# Fitting a nanobody to a citrus leucine-rich repeat protein

The surface covered by this nanobody lay toward the C-terminal end of the target sequence: a short strand, a helical turn and the surrounding loops, with aliphatic side chains set among polar and charged ones. The target was the leucine-rich repeat-containing N-terminal plant-type domain-containing protein of Citrus unshiu, possibly just one domain of it.

Target sequence: MSSILDIRLTNNRLSGELPKNICNYLPYLKALFLDKNMLHGKIPSALSKCKQLQQLNLQFNNLSGAIPKEIGNLTMLKGIYLEYNKLHSEIPHEIANLRI

Starting nanobody: QVQLQESGGGLVMTGGSLRLSCAVSGRTFDRYAMAWFRQAPGKEREFVSGMSPTGSFTYSADSVKDRFTISRDKTKNTVYLQMNSLKPEDTAVYYCAAARSRGGIFSPGEDDYDYWGQGTQVTVSS

Structure prediction before any mutation:
């Protein structure tokens, strides 16, 4: 288990999908910046297991599908940036109710 | 700081349509999540529909979900609410509101909105 708090890989030509198990290896993660890459696939619901996450930036990728409702469980979020992807435009109720 | 002014309200028959406009002045339009709220006589103000700063994400209350559409025109700094299939229950004063957004997320709770317009009356008759 890692004590890493921040991942900042903005604009790094990363491809593939977000790992479903990232929070198993990085349980204390507070900031995840993967914006401006070439990621595709869905946002994994298991991101909700990163309970300390405060900043989530996935803008400017090729992510698709709906934003998982489980992201609404991240009550410490202070910033969530998901624009410029292929995500469904209608936001789940659980996300709309986040107090950011 | 931003200033909001609603327009387009009025009297319409059941089943009719209206388009409300919210002119946004002041700071850069794309830094704010925008929403429409409404308040009927004797009721609390309620969320109607909202959108992210860029317009990529939207959310609407269940009572209006297939009938109302929020949109924006960046060149005119204007947010719209297209209201179709209107019912007498939609009668209310409609307010435009703005909140600083964090990555395209908005809140349905009115306490999270920093700036408000004066409102425009919509009356739907039989």
């Amino acid at each position: 288990m890692s004590s890493i708090l921040d991942i900042r890989l903005t604009n790094n030509r990363l491809s593939g999908e977000l790992p479903k198990n990232i929070c198993n290896y990085l349980p204390y993660l507070k900031a995840l910046f993967l914006d401006k890459n070439m990621l595709h696939g869905k946002i994994p619901s298991a991101l909700s297991k990163c309970k300390q996450l405060q900043q989530l930036n996935l803008q400017f990728n090729n992510l698709s599908g709906a934003i998982p409702k489980e992201i609404g469980n991240l009550t410490m979020l202070k910033g969530i940036y998901l624009e410029y992807n292929k995500l469904h435009s209608e936001i789940p109720h659980e996300i709309a109710n986040l107090r950011i | 700081q931003v200033q909001l002014q609603e327009s387009g309200g009025g009297l319409v028959m059941t089943g009719g349509s209206l388009r409300l406009s919210c002119a946004v002045s002041g700071r850069t339009f794309d830094r704010y999540a925008m929403a429409w709220f409404r308040q009927a006589p004797g009721k609390e103000r309620e969320f109607v529909s909202g959108m992210s700063p860029t317009g990529s994400f939207t959310y609407s209350a269940d009572s209006v979900k297939d009938r109302f559409t929020i949109s924006r025109d960046k060149t005119k700094n204007t947010v719209y609410l297209q209201m179709n299939s209107l019912k007498p229950e939609d009668t209310a004063v409609y307010y435009c509101a703005a909140a600083r957004s964090r990555g395209g997320i908005f809140s349905p709770g009115e306490d999270d909105y920093d700036y408000w317009g004066q409102g425009t009356q919509v009356t739907v008759s039989s």

The structures and all effects on binding were computed, so they are plausible estimates and not measurements. Numbering runs sequentially along each chain, with no antibody scheme, and all replacements were in the binder.

At the start, the binder's CDR2 gathered around target E83 and paired backbone to backbone with target S89 and I91. CDR3 reached target I80, I91, R99 and I100. Each round was built on and compared with the working design, meaning the best one up to that point.

## Round 1: P53R/F57Q/Y59E

In CDR2, P53 only grazed target E83, while F57 lay against target I67, L82, E83, L87, S89 and I91. Y59 rested on target H93 and A96 and hydrogen-bonded to the histidine.

Predicted affinity decreased, and the variant could not be placed reliably on the target. Trading aromatic rings for polar side chains probably cost nonpolar contact, although no single replacement could be blamed.

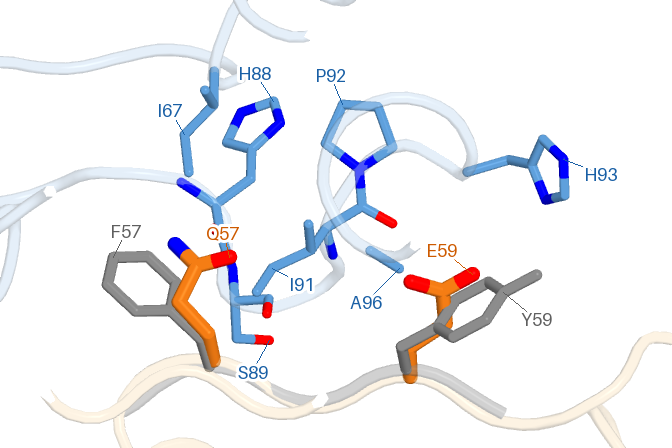
F57Q and Y59E overlaid on the earlier pose near target I67, I91, H93 and A96, with old side chains gray, new ones orange and target residues blue. In every panel, a dashed line is a polar contact in that particular model; the description keeps to bonds found in a majority of the models.

## Round 2: F57N

This time F57 was changed alone, putting a small amide where its ring had met target I67, L82, L87 and I91. The calculation disfavored the variant and gave it no dependable binding position. Asparagine was presumably too short and polar to cover that aliphatic cluster.

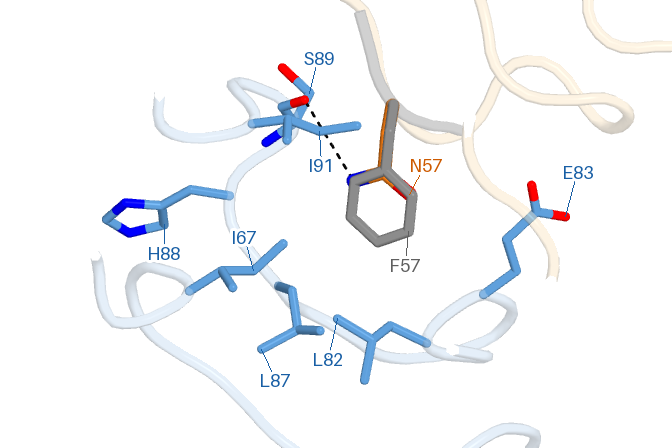
F57N beside target I67, L82, L87 and I91.

## Round 3: G55I

G55 sat in CDR2 without any lasting contact with the target. Isoleucine there made a poorer predicted binder, whose placement was uncertain. Lost contacts did not explain this, but glycine permits backbone angles that a beta-branched residue resists, so the loop's shape may have suffered.

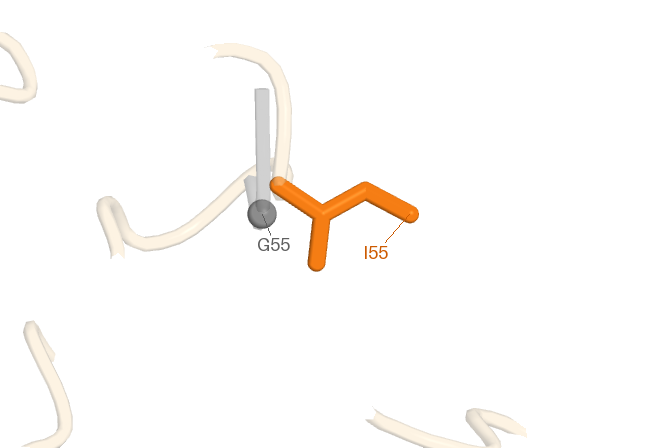
G55I, with no target residue near enough to be drawn.

## Round 4: F57N/R102F/I105E

The asparagine at 57, opposite the target's aliphatic cluster, was combined with replacements in CDR3. There, R102 had brushed target I100, and I105 had leaned on target I80 and I100.

The modelled interface deteriorated, leaving no trustworthy arrangement of the complex. A carboxylate among isoleucines would be expected to be costly, but F57N had already been unfavorable alone, so the effect of the CDR3 changes remained unknown.

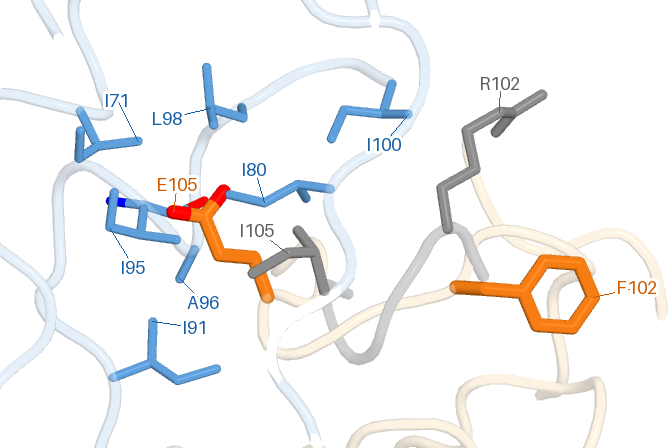
R102F and I105E superimposed on the earlier pose, with target I80, I95, L98 and I100.

## Round 5: F106V

F106, in CDR3, rested against target I91. With valine in its place, predicted affinity increased greatly, and this variant took over from the starting sequence as the working design.

V106 still touched target I91, and binder Y59 now reached that residue too, while binder I105 lost its contact with target I100. The smaller hydrophobic side chain may have relieved crowding and let both loops settle around target I91.

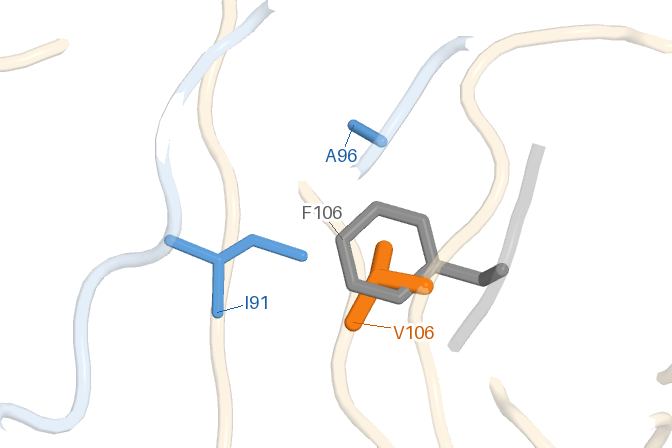
F106V next to target I91 and A96.

## Round 6: Y59T

Y59 now lay across target I91, H93 and A96, still hydrogen-bonded to the histidine. Threonine gave a much poorer predicted binder with no settled position on the target. It retained a hydroxyl, but probably had neither the reach nor the broad face to span those residues.

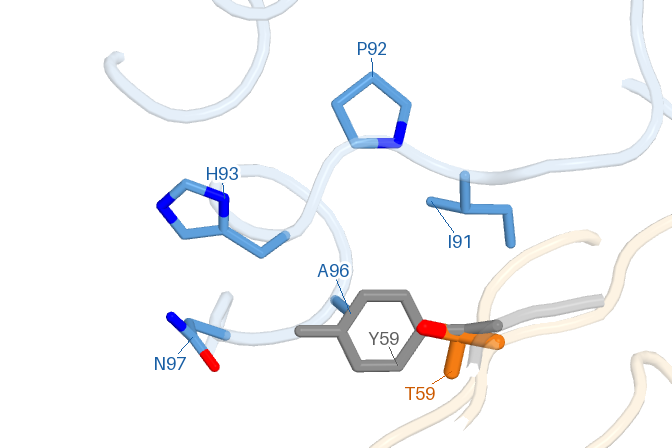
Y59T with target I91, H93 and A96.

## Round 7: Y59R

The same tyrosine, spanning target I91, H93 and A96, was exchanged for arginine. The modelled interface deteriorated sharply, and no reliable complex emerged. Length alone apparently did not suffice: a flexible, charged side chain likely made a poor substitute for a rigid ring on this partly nonpolar patch.

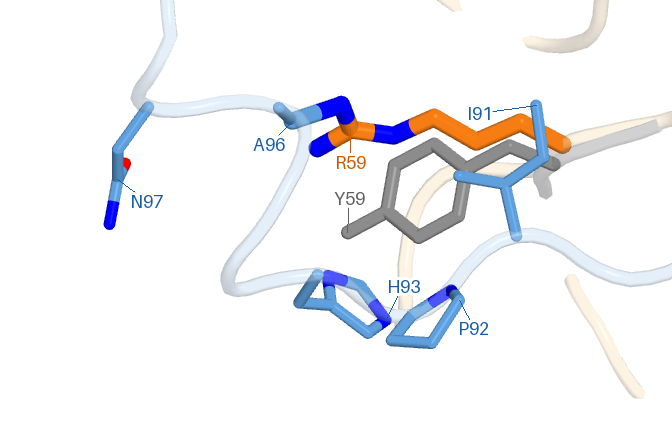
Y59R near target I91, P92, H93 and A96.

## Round 8: G103F

G103 in CDR3 made only glancing contact with target I80 and Y81. Phenylalanine here was disfavored by the calculation.

The new ring did lie against target I80 and I100, but over in CDR2, binder S56 lost its hydrogen bond to target E83. The added bulk, or the loss of glycine's flexibility, may have shifted the way the nanobody sat.

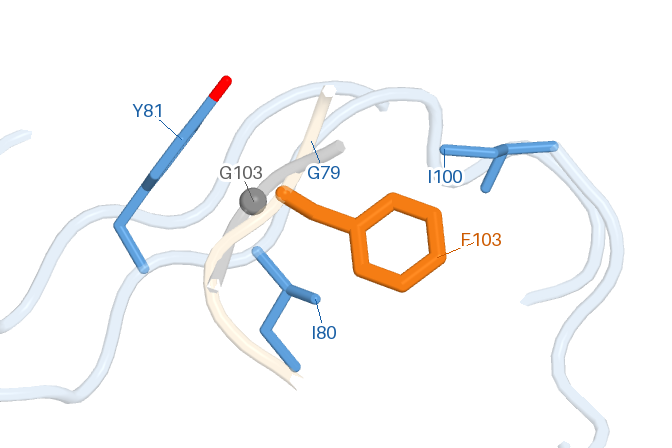
G103F among target G79, I80, Y81 and I100.

## Round 9: G103L

Leucine was next to replace the glycine that skirted target I80 and Y81. Predicted affinity decreased. L103 touched target I100, and the bond between binder S56 and target E83 disappeared again. With aromatic and aliphatic side chains behaving alike, this position seemed to need smallness or flexibility more than extra hydrophobic contact.

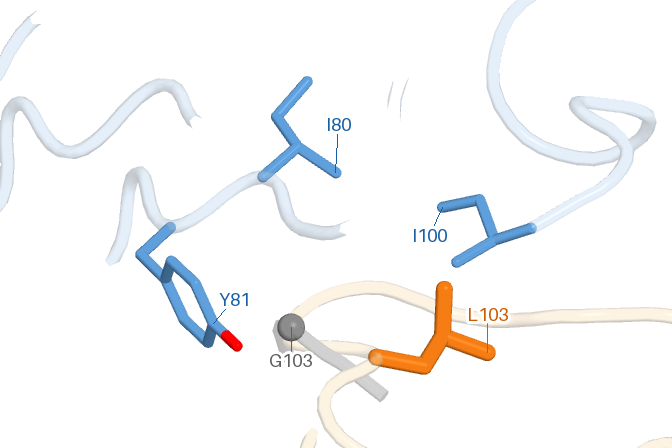
G103L with target I80, Y81 and I100.

## Round 10: S56W/T58N/Y59V

Within CDR2, S56 had hydrogen-bonded to target E83, the backbone of T58 had paired with target S89 and I91, and Y59 had covered target I91, H93 and A96.

The calculation strongly disfavored the combination and could not position it with any certainty. Removing the tyrosine might have been enough, given rounds 6 and 7, so little could be concluded about the other replacements.

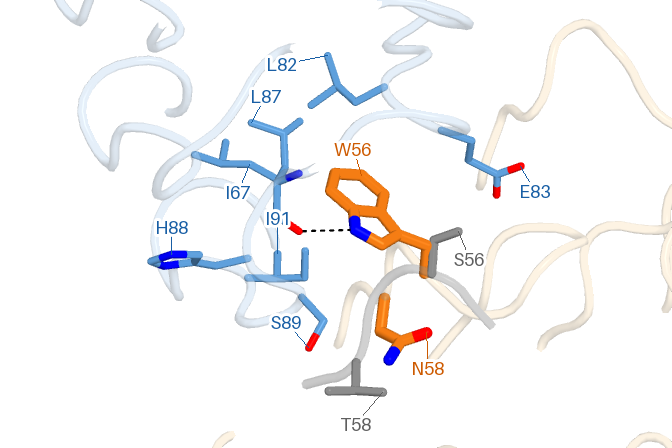
S56W and T58N alongside target E83, H88, S89 and I91.

## Round 11: Y59W

Tryptophan put a larger aromatic system where Y59 met target I91, H93 and A96. Predicted affinity decreased steeply, and the binding geometry was unresolved. Aromatic character was evidently not enough either, which suggested that the site suited tyrosine's particular size and shape, perhaps helped by its hydroxyl. The working design still carried only F106V.

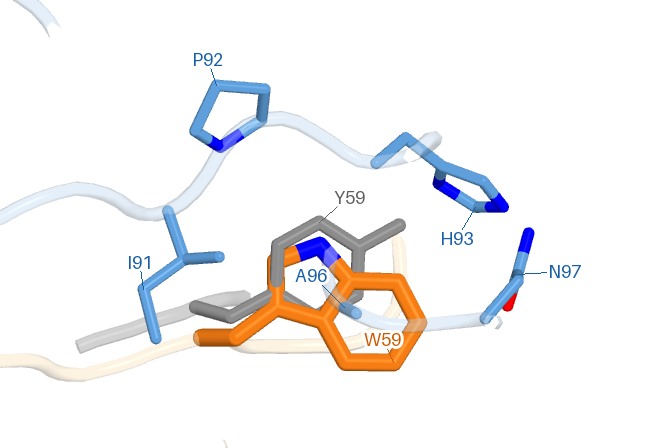
Y59W beside target I91, H93, A96 and N97.

## Round 12: T58W/R102K/P108V

T58 in CDR2 held target S89 and I91 through backbone hydrogen bonds. In CDR3, R102 by now lay against target I100 and bonded to its backbone, while P108 touched target A96. The modelled interface improved, and all three replacements entered the working design.

W58 kept the backbone pairing, added a hydrogen bond to target S89 and lay over target S89 and E90. V108 contacted target A96 and N97 and formed a backbone hydrogen bond with the alanine, plausibly using the amide hydrogen that proline lacks. The binder's framework residue K65 also gained a salt bridge to target E90.

On the other side of the balance, K102 only skimmed target I80 and I100, and binder S56 lost its hydrogen bond to target E83. The gains presumably outweighed these losses, but the credit could not be assigned to any one replacement.

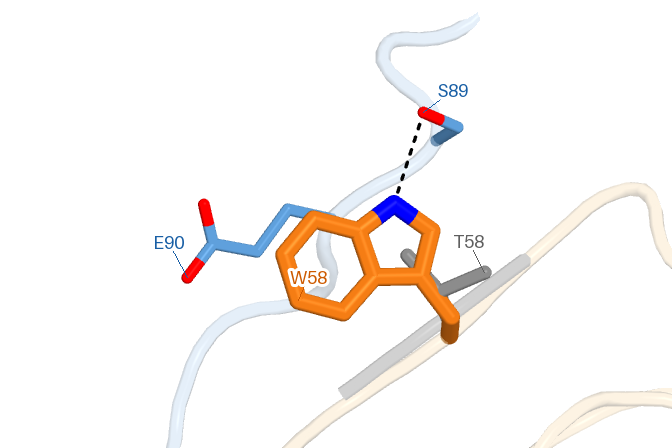
T58W with target S89 and E90.

## Round 13: V108T

V108, which sat against target A96 and N97, became threonine, a residue of similar shape with a hydroxyl in place of a methyl. The result was a poorer predicted binder, so valine stayed.

T108 preserved the backbone bond and contact with target A96, but exchanged the packing against target N97 for a hydrogen bond. That bond may not have repaid the cost of drawing a hydroxyl out of water.

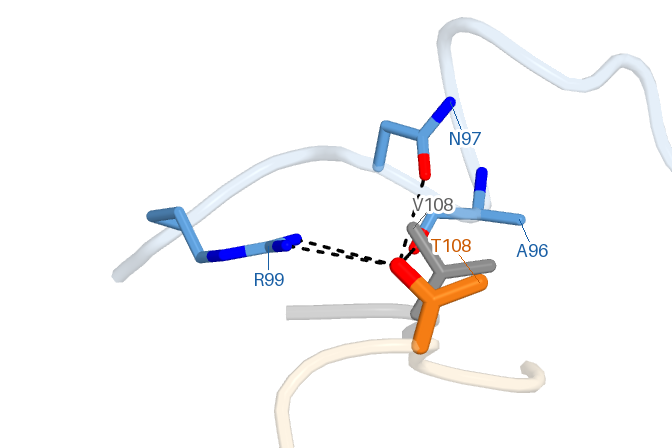
V108T near target A96, N97 and R99.

## Round 14: S52F/D111Q/D112N

S52 in CDR2 hydrogen-bonded to target E83. In CDR3, D111 was in marginal contact with target R99, and D112 formed a salt bridge with it.

The modelled interface deteriorated markedly, with no credible placement of the nanobody. Phenylalanine could not supply serine's hydrogen bond and may have crowded the glutamate, while the amides removed negative charge near the arginine. These effects could not be separated here.

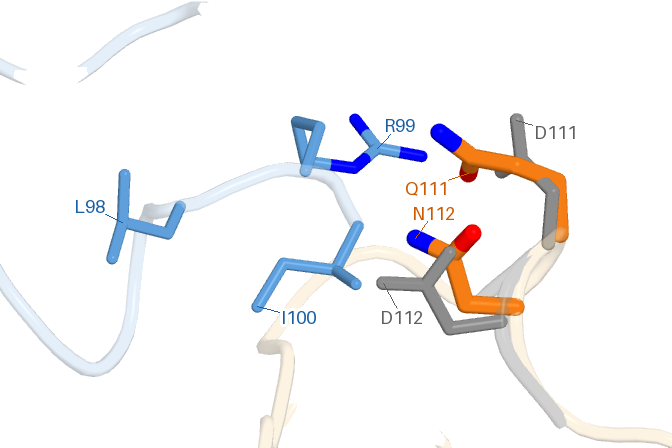
D111Q and D112N mapped onto the earlier pose, beside target L98, R99 and I100.

## Round 15: D112T

D112, the salt-bridge partner of target R99, was replaced alone by threonine. Predicted affinity increased, and the replacement was carried into the working design.

T112 nestled against target R99 and I100, and binder S107 gained a hydrogen bond to the backbone of target L98. Exposed salt bridges often contribute little, so a closer fit may have been worth more than this charge pair. Binder D111 also remained available to partner the arginine.

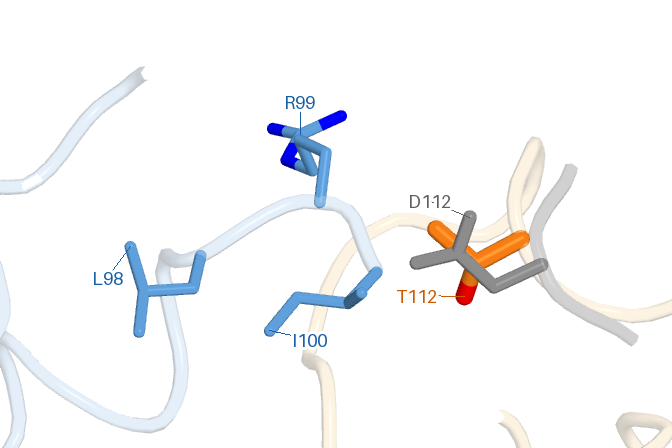
D112T with target L98, R99 and I100.

## Round 16: S52K

Lysine replaced the serine that hydrogen-bonded to target E83. This variant was a far poorer predicted binder and had no well-defined position on the target.

Although its charge complemented the glutamate, lysine was probably too long for the space that serine occupied. A need for a small side chain here would also fit the result with phenylalanine in round 14.

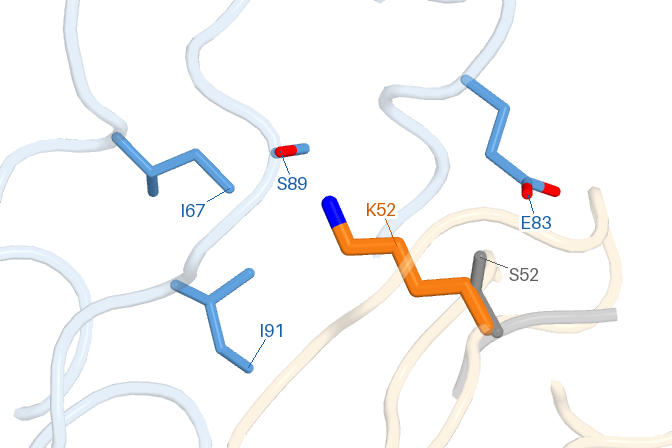
S52K overlaid on the earlier pose, with target I67, E83, S89 and I91.

## Round 17: T54K

T54 in CDR2 touched target E83 and Y84, bonding to the glutamate through both backbone and side chain. With lysine, predicted affinity was essentially unchanged, and the working design kept threonine.

K54 retained the packing and backbone bond but lost the side-chain bond. Binder S56 gained hydrogen bonds to target E83 and binder G104 paired with the backbone of target I80, while binder Y59 lost its bond to target H93. These changes seemed to cancel out.

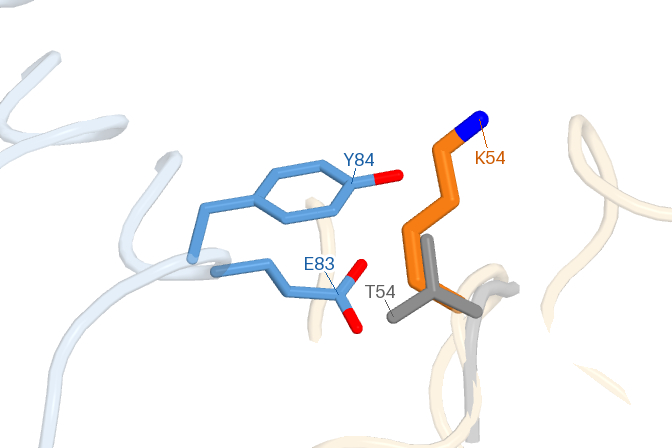
T54K beside target E83 and Y84.

## The resulting design

The best design was the one from round 15, carrying T58W/R102K/F106V/P108V/D112T. It was a far better predicted binder than the starting nanobody, and its interface was modelled with confidence.

Final sequence: QVQLQESGGGLVMTGGSLRLSCAVSGRTFDRYAMAWFRQAPGKEREFVSGMSPTGSFWYSADSVKDRFTISRDKTKNTVYLQMNSLKPEDTAVYYCAAARSKGGIVSVGEDTYDYWGQGTQVTVSS

In this complex, binder D111 formed the salt bridge with target R99. The backbone of binder K102 bonded to target Y81, and binder I105 lay against target I80 and I95.

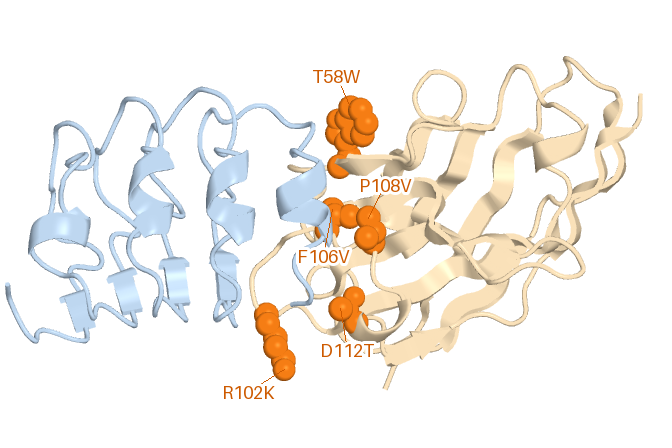
The whole final complex, with the target pale blue, the binder pale orange and side chains that differ from the start as orange spheres.

## What this target wants from a binder

The predictions favored an interface anchored by CDR2, with F57 covering the target's cluster of I67, L82, L87 and I91, and Y59 spanning target I91, H93 and A96. Next to target E83, they preferred a small hydrogen-bonding residue at binder position 52, whereas position 54 tolerated lysine. Position 58 paired with the target through its backbone and accommodated tryptophan as part of a favored combination.

In CDR3, the calculation favored compact, branched side chains: valine over phenylalanine at 106, valine over threonine at 108, and threonine over aspartate at 112. The best model also kept a hydrophobic residue at 105 and placed binder K65 and D111 opposite target E90 and R99, although none of these was tested alone.

The predictions argued against a polar residue at binder position 57, any of the tested substitutes for Y59, and added bulk at S52, G55 or G103. An extra contact or a complementary charge did not by itself raise predicted affinity, and fitting the available space appeared to matter more.